# Mutational analysis of a minibinder against an HxlR family regulator

The target is a DNA-binding transcriptional regulator of the HxlR family, from Bacillales. Its binding site spans helices, strands and adjoining loops, and mixes aromatic and aliphatic side chains with polar and charged ones, many of them basic.

Target sequence: MKLKCSNFDMPCIESISEVLQFLSGKWTFLVITELLKEPQRFNQLRRNLGNVNTKGLTDTLRNLEQHQMIKRQVFPTVPVTVEYSITEKGQSFSSVFNEINRWKTEWESPSLPQLVEPHFIEG

Starting 64-residue minibinder: PTFEETRQAYRRRADAAHAAGDKALLMRIGDEASIFLHEYFRDNPGDDFDRFEALVLLIWRWAQ

The two are predicted to dock like this:
């Protein structure tokens, strides 16, 4: 039986906490969003992220690979080409990001509160 | 060659390309060094790479 987070019992909290932990890396979200666009080579990804240092990006990619969010492919070019791509698991995570954005927009969109005057037009 | 010897070899290549004003070669050397560091760190995550990373950034700056 798959657990549903209706009551935030301990198994549900642990499940969500695990995801939040691997997402906590400085570059994790941005790497995922770049690879959702297209597969990218390491130096291409580094440049698109604004020249993040090699250690930080390598740690992020290794963590994402360990959680099966991305995959790494090595081509025998000269010099060697290393390409990263999003997996089906990683692709499905876009719906989670969309829901986070929908929640933020719902509570922080000034246009929705401004559609009706505060007095609600009793007349 | 050792990690430090590899860094020194990249530094020597970069110095020569910089003296020659060869921006395209500098970019190529920097990209090669960046890939080497990425692959090496995957296999050696506990090591200190700060000096090598500084070299990669220097090479890319020279390529600008």
């Amino acid at each position: 039986m798959k657990l549903k987070c209706s009551n935030f019992d301990m198994p549900c909290i642990e499940s969500i906490s695990e995801v939040l932990q691997f997402l906590s890396g400085k570059w994790t979200f941005l790497v995922i969003t770049e690879l959702l666009k297209e597969p990218q080579r390491f130096n291409q990804l580094r440049r698109n992220l604004g020249n993040v240092n090699t250690k930080g990006l390598t740690d992020t990619l290794r963590n994402l690979e360990q959680h099966q969010m991305i995959k790494r492919q090595v081509f025998p070019t000269v010099p060697v080409t290393v390409e990263y791509s999003i997996t089906e698991k990683g692709q499905s995570f876009s719906s989670v990001f969309n829901e986070i954005n929908r929640w933020k927009t719902e509570w922080e969109s000034p246009s929705l509160p401004q559609l009706v005057e505060p007095h609600f037009i009793e007349g | 060659p050792t990690f430090e010897e590899t860094r020194q070899a990249y530094r020597r290549r970069a110095d020569a390309a910089h003296a020659a004003g060869d921006k395209a070669l500098l970019m190529r050397i920097g990209d090669e060094a960046s890939i080497f560091l990425h692959e090496y760190f995957r296999d050696n995550p506990g090591d200190d790479f700060d000096r090598f990373e500084a070299l990669v950034l220097l090479i890319w700056r020279w390529a600008q």

All structures and outcomes below are computed, and none has been measured in an experiment.

The binder engages mainly through helix 2, where His38 packs against target Phe42, Thr58 and Tyr84 and hydrogen-bonds to the latter two. From helix 3, binder Glu53 meets target Asn53 and Thr54. All mutations are in the binder, and each mutant is built from and compared with the running best, initially the starting design.

## 1. Glu32→Trp/Trp60→Ser

Glu32 in helix 2 rests against target Pro79, and Trp60 in helix 3 against target Arg46. The mutant scores below the running best. It has no reliable pose; a serine may be too short to cover the arginine, but neither mutation is isolated.

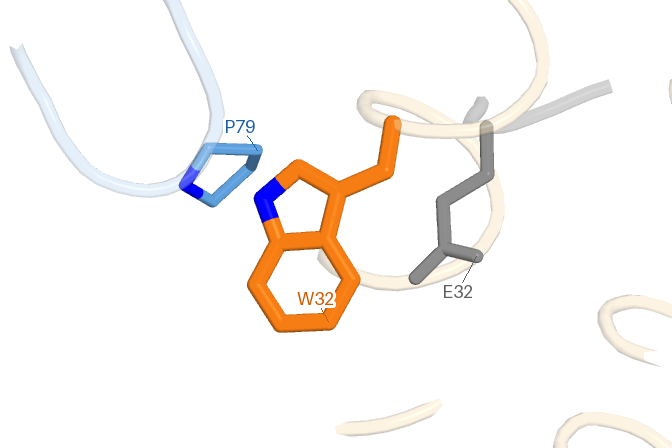
Glu32→Trp beside target Pro79, with the old side chain in gray, the new one in orange and target residues in blue. These views use one predicted model apiece and draw its polar contacts as dashes; the text goes by what most predictions agree on, which may be fewer bonds.

## 2. Ile35→Asn/Glu39→Arg

In helix 2, Ile35 grazes target Phe42, Asn43 and Val80, while Glu39 forms a salt bridge with target Arg72 and contacts Val82. The pair is predicted to be deleterious. Its placement is uncertain, possibly because like charges now meet and a polar amide faces a largely nonpolar patch.

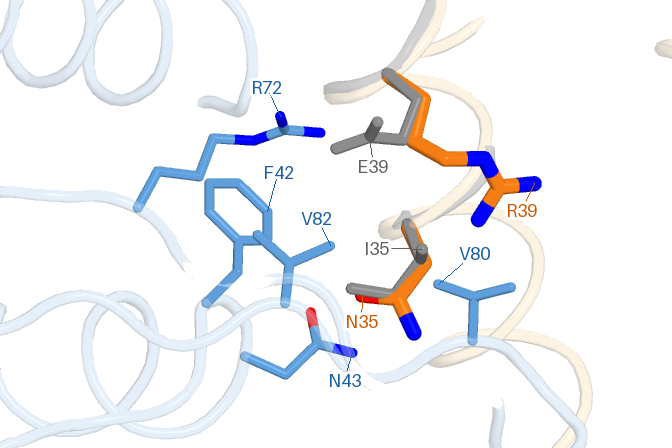
Ile35→Asn/Glu39→Arg overlaid on the earlier pose, with target Phe42, Asn43, Arg72, Val80 and Val82.

## 3. Glu32→Met/Phe41→Lys

Glu32 touches target Pro79, and Phe41 in helix 2 lies across target Lys55, Thr58 and Asp59. This mutant is a poorer predicted binder. Its contacts cannot be assigned, although repulsion between the new lysine and target Lys55 may contribute.

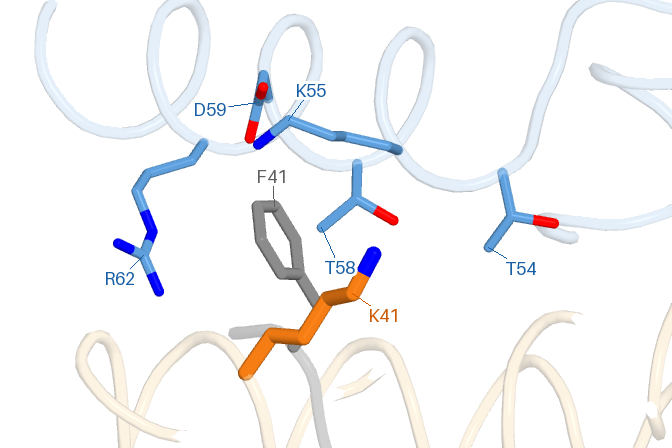
Phe41→Lys with target Thr54, Lys55, Thr58, Asp59 and Arg62.

## 4. Phe41→Val/Trp60→Tyr

Phe41 covers target Lys55, Thr58 and Asp59, and Trp60 leans on target Arg46. The modelled interface improves greatly, and the mutant becomes the running best. Val41 retains only target Thr58, whereas Tyr60 keeps the packing against target Arg46 and adds a hydrogen bond to it. Binder Ile35 also reaches target Val82. The gain could reflect the new hydrogen bond, easier seating of helix 2 without the bulky ring, or both.

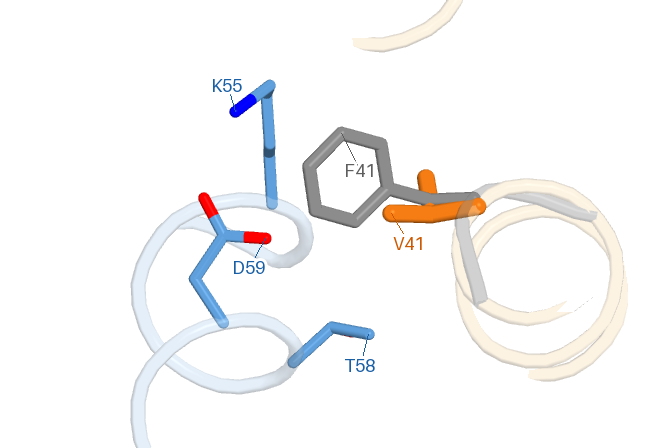
Phe41→Val with target Lys55, Thr58 and Asp59.

## 5. Ser34→Asn/Ile35→Thr

Ser34 in helix 2 hydrogen-bonds to target Asn43 and Thr54, and Ile35 sits against target Phe42 and Val82. The mutant is expected to be a much weaker binder. No dependable pose emerges. Asparagine may be too long for the serine's hydrogen-bond geometry, and threonine offers less nonpolar surface than isoleucine.

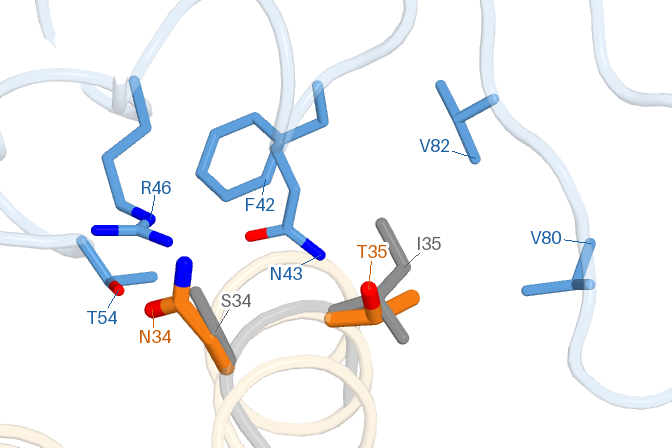
Ser34→Asn/Ile35→Thr overlaid on the earlier pose, near target Phe42, Asn43, Thr54 and Val82.

## 6. Glu32→Asp/Arg42→Gln

Glu32 contacts target Pro79. Arg42 in helix 2 forms a salt bridge with target Glu65 and lies against the like-charged target Arg72. The modelled interface deteriorates sharply. Asp32 makes no stable contact, Gln42 keeps only target Arg72, and binder Ser34 and Ile35 lose their respective hydrogen bond to target Asn43 and packing on target Val82. The shorter side chains may together loosen helix 2.

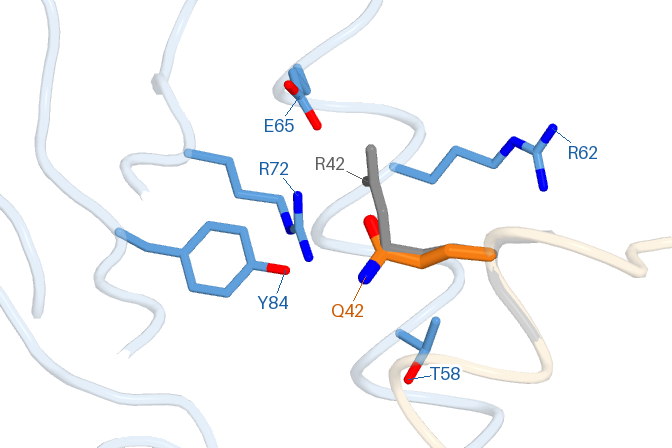
Arg42→Gln with target Thr58, Arg62, Glu65, Arg72 and Tyr84.

## 7. Pro45→Tyr/Phe49→Asp

Pro45, in the loop after helix 2, brushes target Arg62, and Phe49 in helix 3 packs against target Lys55. The mutant scores far below the running best. Its binding mode is unresolved. Losing the proline's rigidity or the aromatic packing may outweigh any attraction between aspartate and lysine.

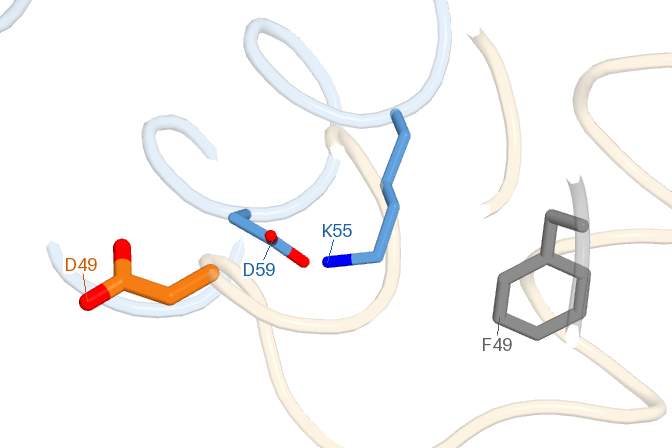
Phe49→Asp overlaid on the earlier pose, with target Lys55 and Asp59.

## 8. Met27→Lys

Met27 in helix 2 makes only glancing contact with target Arg47. The mutation is predicted to be strongly deleterious. Lys27 places a positive charge close to that arginine, suggesting that repulsion is costly even at the rim of the interface.

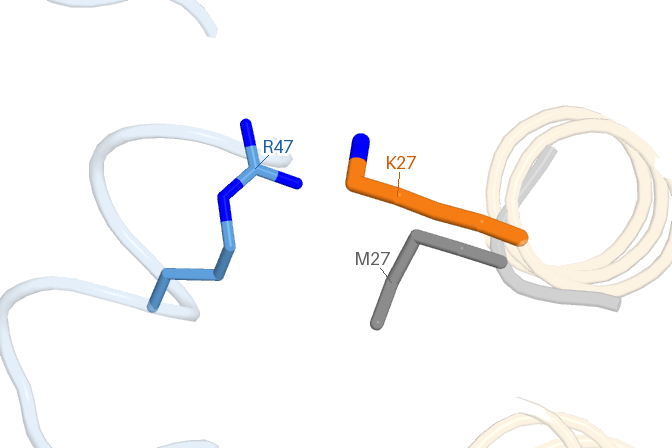
Met27→Lys beside target Arg47.

## 9. Asp31→Ala/Arg42→Ala

Asp31 in helix 2 forms salt bridges with target Arg46 and Arg47 and a backbone hydrogen bond to target Asn43; Arg42 pairs with target Glu65. The result is a far poorer predicted binder. It cannot be placed with confidence, plausibly because charge pairs are removed at both ends of the helix's binding face.

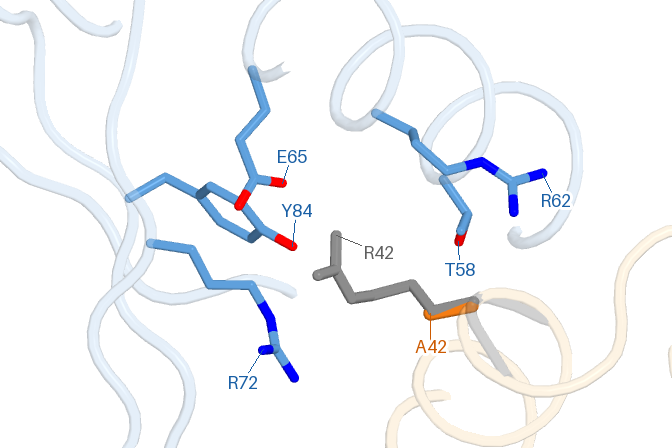
Arg42→Ala overlaid on the earlier pose, near target Arg62, Glu65 and Arg72.

## 10. Val41→Ile

Val41 touches only target Thr58. The mutant scores above the running best and replaces it. Ile41 keeps that contact and extends to target Lys55. Its extra carbon probably reaches the aliphatic part of the lysine without the bulk of a phenyl ring.

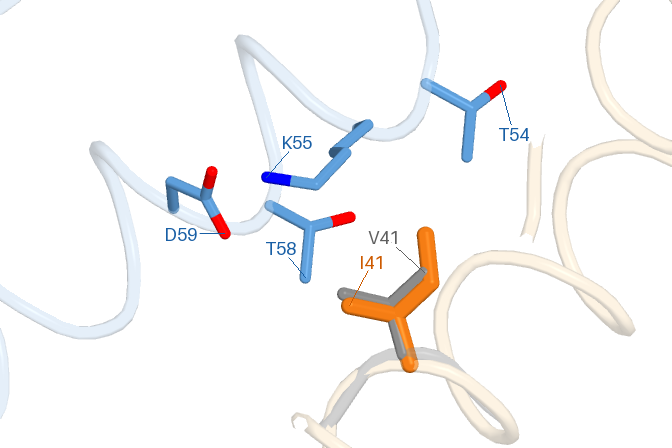
Val41→Ile with target Thr54, Lys55, Thr58 and Asp59.

## 11. Ser34→Asn/Glu39→Met

Ser34 hydrogen-bonds to target Asn43 and Thr54, while Glu39 pairs with target Arg72 and touches Val82. Predicted binding is much weaker. No trustworthy pose is available, so disturbed hydrogen bonds cannot be distinguished here from the missing salt bridge.

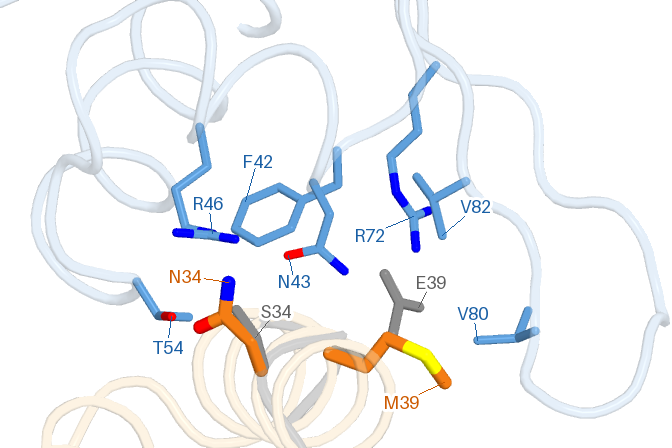
Ser34→Asn/Glu39→Met overlaid on the earlier pose, near target Asn43, Thr54, Arg72 and Val82.

## 12. Ser34→Asn/Arg42→Trp

Ser34 links target Asn43 and Thr54, and Arg42 meets target Glu65 and Arg72. This combination scores far below the running best. Its pose is uncertain, and either mutation could be responsible, since each replaces a polar contact.

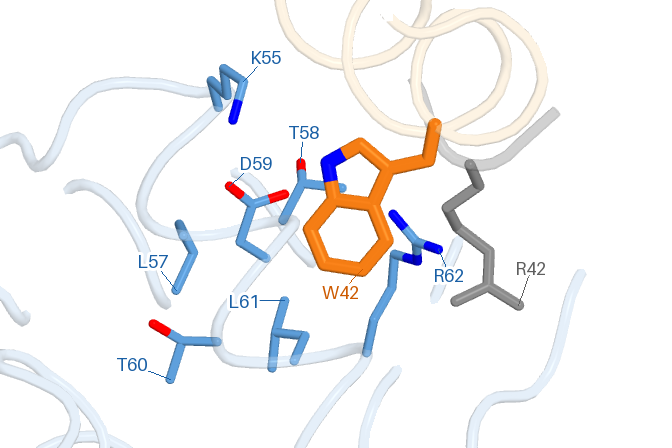
Arg42→Trp overlaid on the earlier pose, near target Thr58, Leu61 and Arg62.

## 13. Arg42→Trp

Arg42, the salt-bridge partner of target Glu65, is now mutated alone. The modelled interface deteriorates markedly. Trp42 finds no consistent partner, while binder Ile35 loses its packing on target Val82 and binder Glu53 its packing on target Thr54. In this background, the salt bridge appears to be given up with nothing in return.

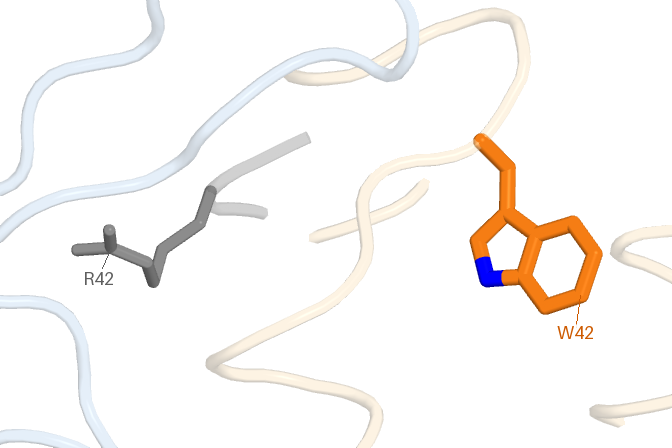
Arg42→Trp with the old binder overlaid on the new pose and no target residue near enough to draw.

## 14. Ser34→Asn

Only Ser34, which hydrogen-bonds to target Asn43 and Thr54, is changed. The mutant is expected to be a far weaker binder. Like every Asn34 mutant, it lacks a reliable pose, suggesting that this space suits a small hydroxyl better than an amide. This mutation could alone account for mutants 5, 11 and 12.

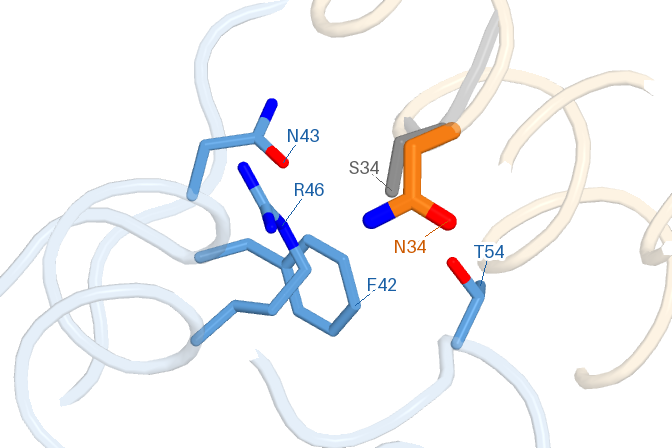
Ser34→Asn overlaid on the earlier pose, with target Phe42, Asn43, Arg46 and Thr54.

## 15. Glu39→Met/Arg42→Trp

Glu39 and Arg42 form salt bridges with target Arg72 and Glu65, respectively. Replacing both is predicted to be beneficial, and the mutant becomes the running best. Met39 packs against target Val74, Val80 and Val82. Trp42 settles among target Leu61, Arg62, Glu65, Arg72 and Tyr84, with a backbone hydrogen bond to Arg62. Binder Ile41 also gains contact with target Thr54, and binder Pro45 with target Arg62.

Broad packing thus seems to outweigh the lost salt bridges, perhaps helped by removing a positive charge beside target Arg72. Comparison with mutant 13 shows that the tryptophan depends on Met39, which may seat the helix on the valines so that the ring can reach its site. Met39 is not tested alone.

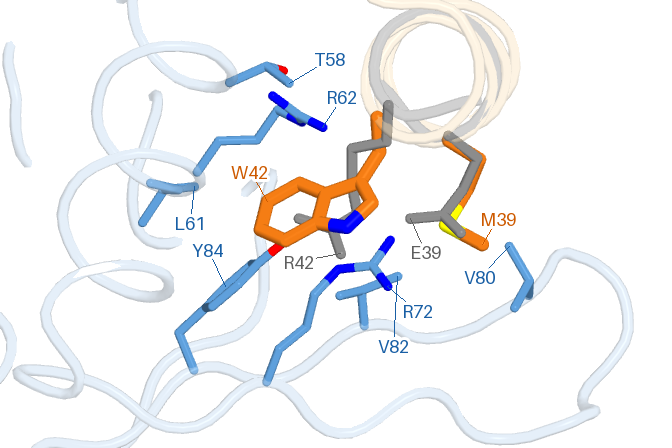
Glu39→Met/Arg42→Trp near target Leu61, Arg62, Arg72, Val80, Val82 and Tyr84.

## 16. Met39→Asp/Trp42→Glu

Met39 covers the target's valine patch, and Trp42 fills the site around target Leu61 and Tyr84. The mutant is a much poorer predicted binder. No clear pose results. Despite the nearby target arginines, carboxylates apparently cannot substitute for nonpolar packing here.

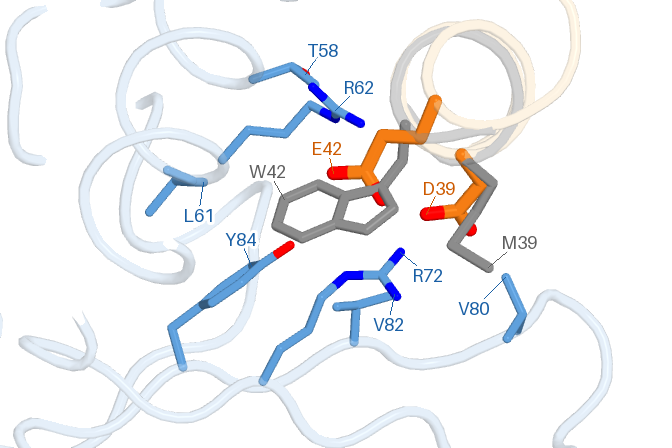
Met39→Asp/Trp42→Glu overlaid on the earlier pose, near target Leu61, Arg72, Val82 and Tyr84.

## 17. Leu37→Val/Trp42→His

Leu37 in helix 2 rests on target Thr54, and Trp42 contacts target Leu61, Arg62, Glu65, Arg72 and Tyr84. The modelled interface deteriorates greatly. Val37 keeps its contact. His42 retains target Arg62 and Arg72 and hydrogen-bonds to Glu65, but misses Leu61 and Tyr84. Binder Phe49 and Glu53 also lose their interactions with target Lys55. The smaller ring may underfill its site, though its effect is not isolated.

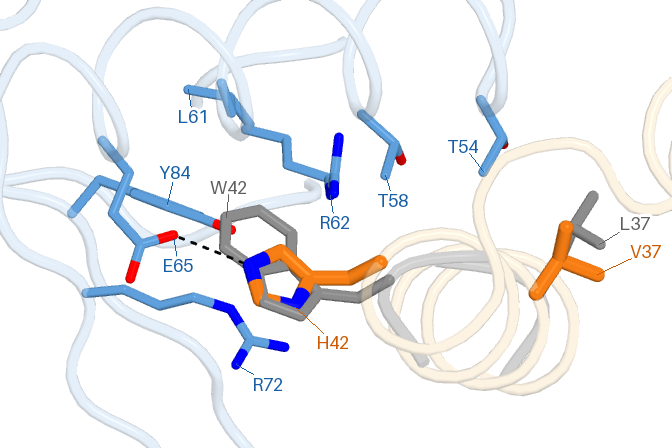
Leu37→Val/Trp42→His near target Thr54, Leu61, Arg62, Glu65, Arg72 and Tyr84.

## 18. Glu32→Ile/Leu37→Gly

Glu32 lies against target Pro79, and Leu37 against target Thr54. The pair is predicted to be roughly neutral, and the running best is unchanged. Ile32 still meets the proline, while Gly37 scarcely reaches the threonine. Binder Phe49 now contacts target Thr54, perhaps compensating, and binder Met39 loses target Val82. Neither original side chain appears essential.

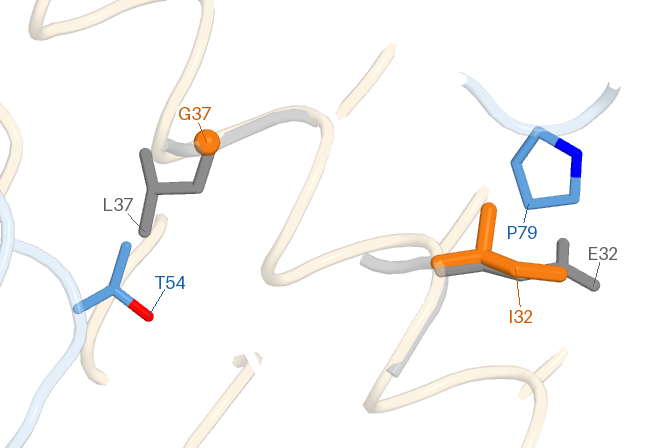
Glu32→Ile/Leu37→Gly with target Thr54 and Pro79.

## 19. Trp42→Lys

Trp42 sits against target Leu61, Glu65 and Tyr84, flanked by target Arg62 and Arg72. The mutant scores far below the running best. Its contacts are unresolved, but lysine probably lacks the surface needed here and may be repelled by the arginines.

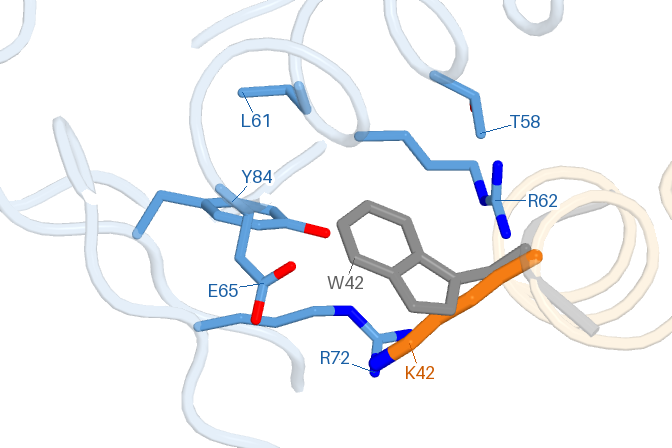
Trp42→Lys overlaid on the earlier pose, near target Leu61, Arg62, Glu65, Arg72 and Tyr84.

## Overall best design and target preferences

Mutant 15 is the overall best and is expected to be a far stronger binder than the starting design. It carries Glu39→Met/Phe41→Ile/Arg42→Trp/Trp60→Tyr, and its interface is predicted with confidence.

Final sequence: PTFEETRQAYRRRADAAHAAGDKALLMRIGDEASIFLHMYIWDNPGDDFDRFEALVLLIYRWAQ

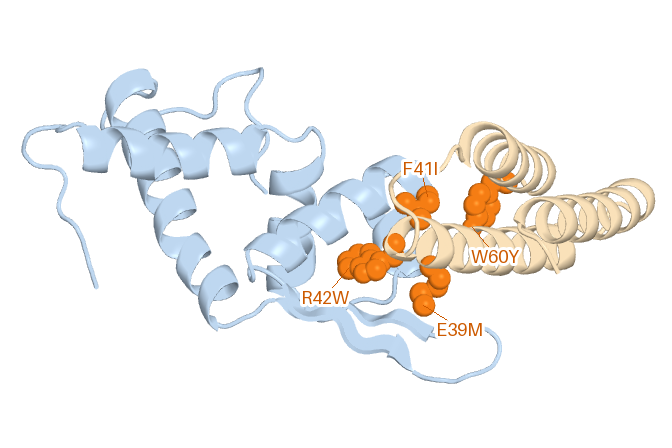
The final complex, with the target in pale blue, the binder in pale orange and side chains that differ from the start as orange spheres.

The predictions favor a helix 2 that begins its binding face with polar contacts: an acidic residue at 31 for target Arg46 and Arg47, and a small hydroxyl at 34 for target Asn43 and Thr54. Farther along, they favor nonpolar Ile35, a branched aliphatic residue at 41, and Met39 together with Trp42, covering the target's valines and the site around its Leu61 and Tyr84. On helix 3, aromatic Phe49 and Tyr60 lie against target Lys55 and Arg46, and the tyrosine hydrogen-bonds to target Asn43 and Arg46. Binder His38 and Glu53 add hydrogen bonds but are never varied, while positions 32 and 37 appear more tolerant.

The predictions disfavor lysine at 27, asparagine at 34, tryptophan at 42 while Glu39 remains, and smaller polar or charged replacements for Trp42. On the less direct evidence of double mutants, they also argue against positive charge at 39 or 41, next to the target's basic side chains.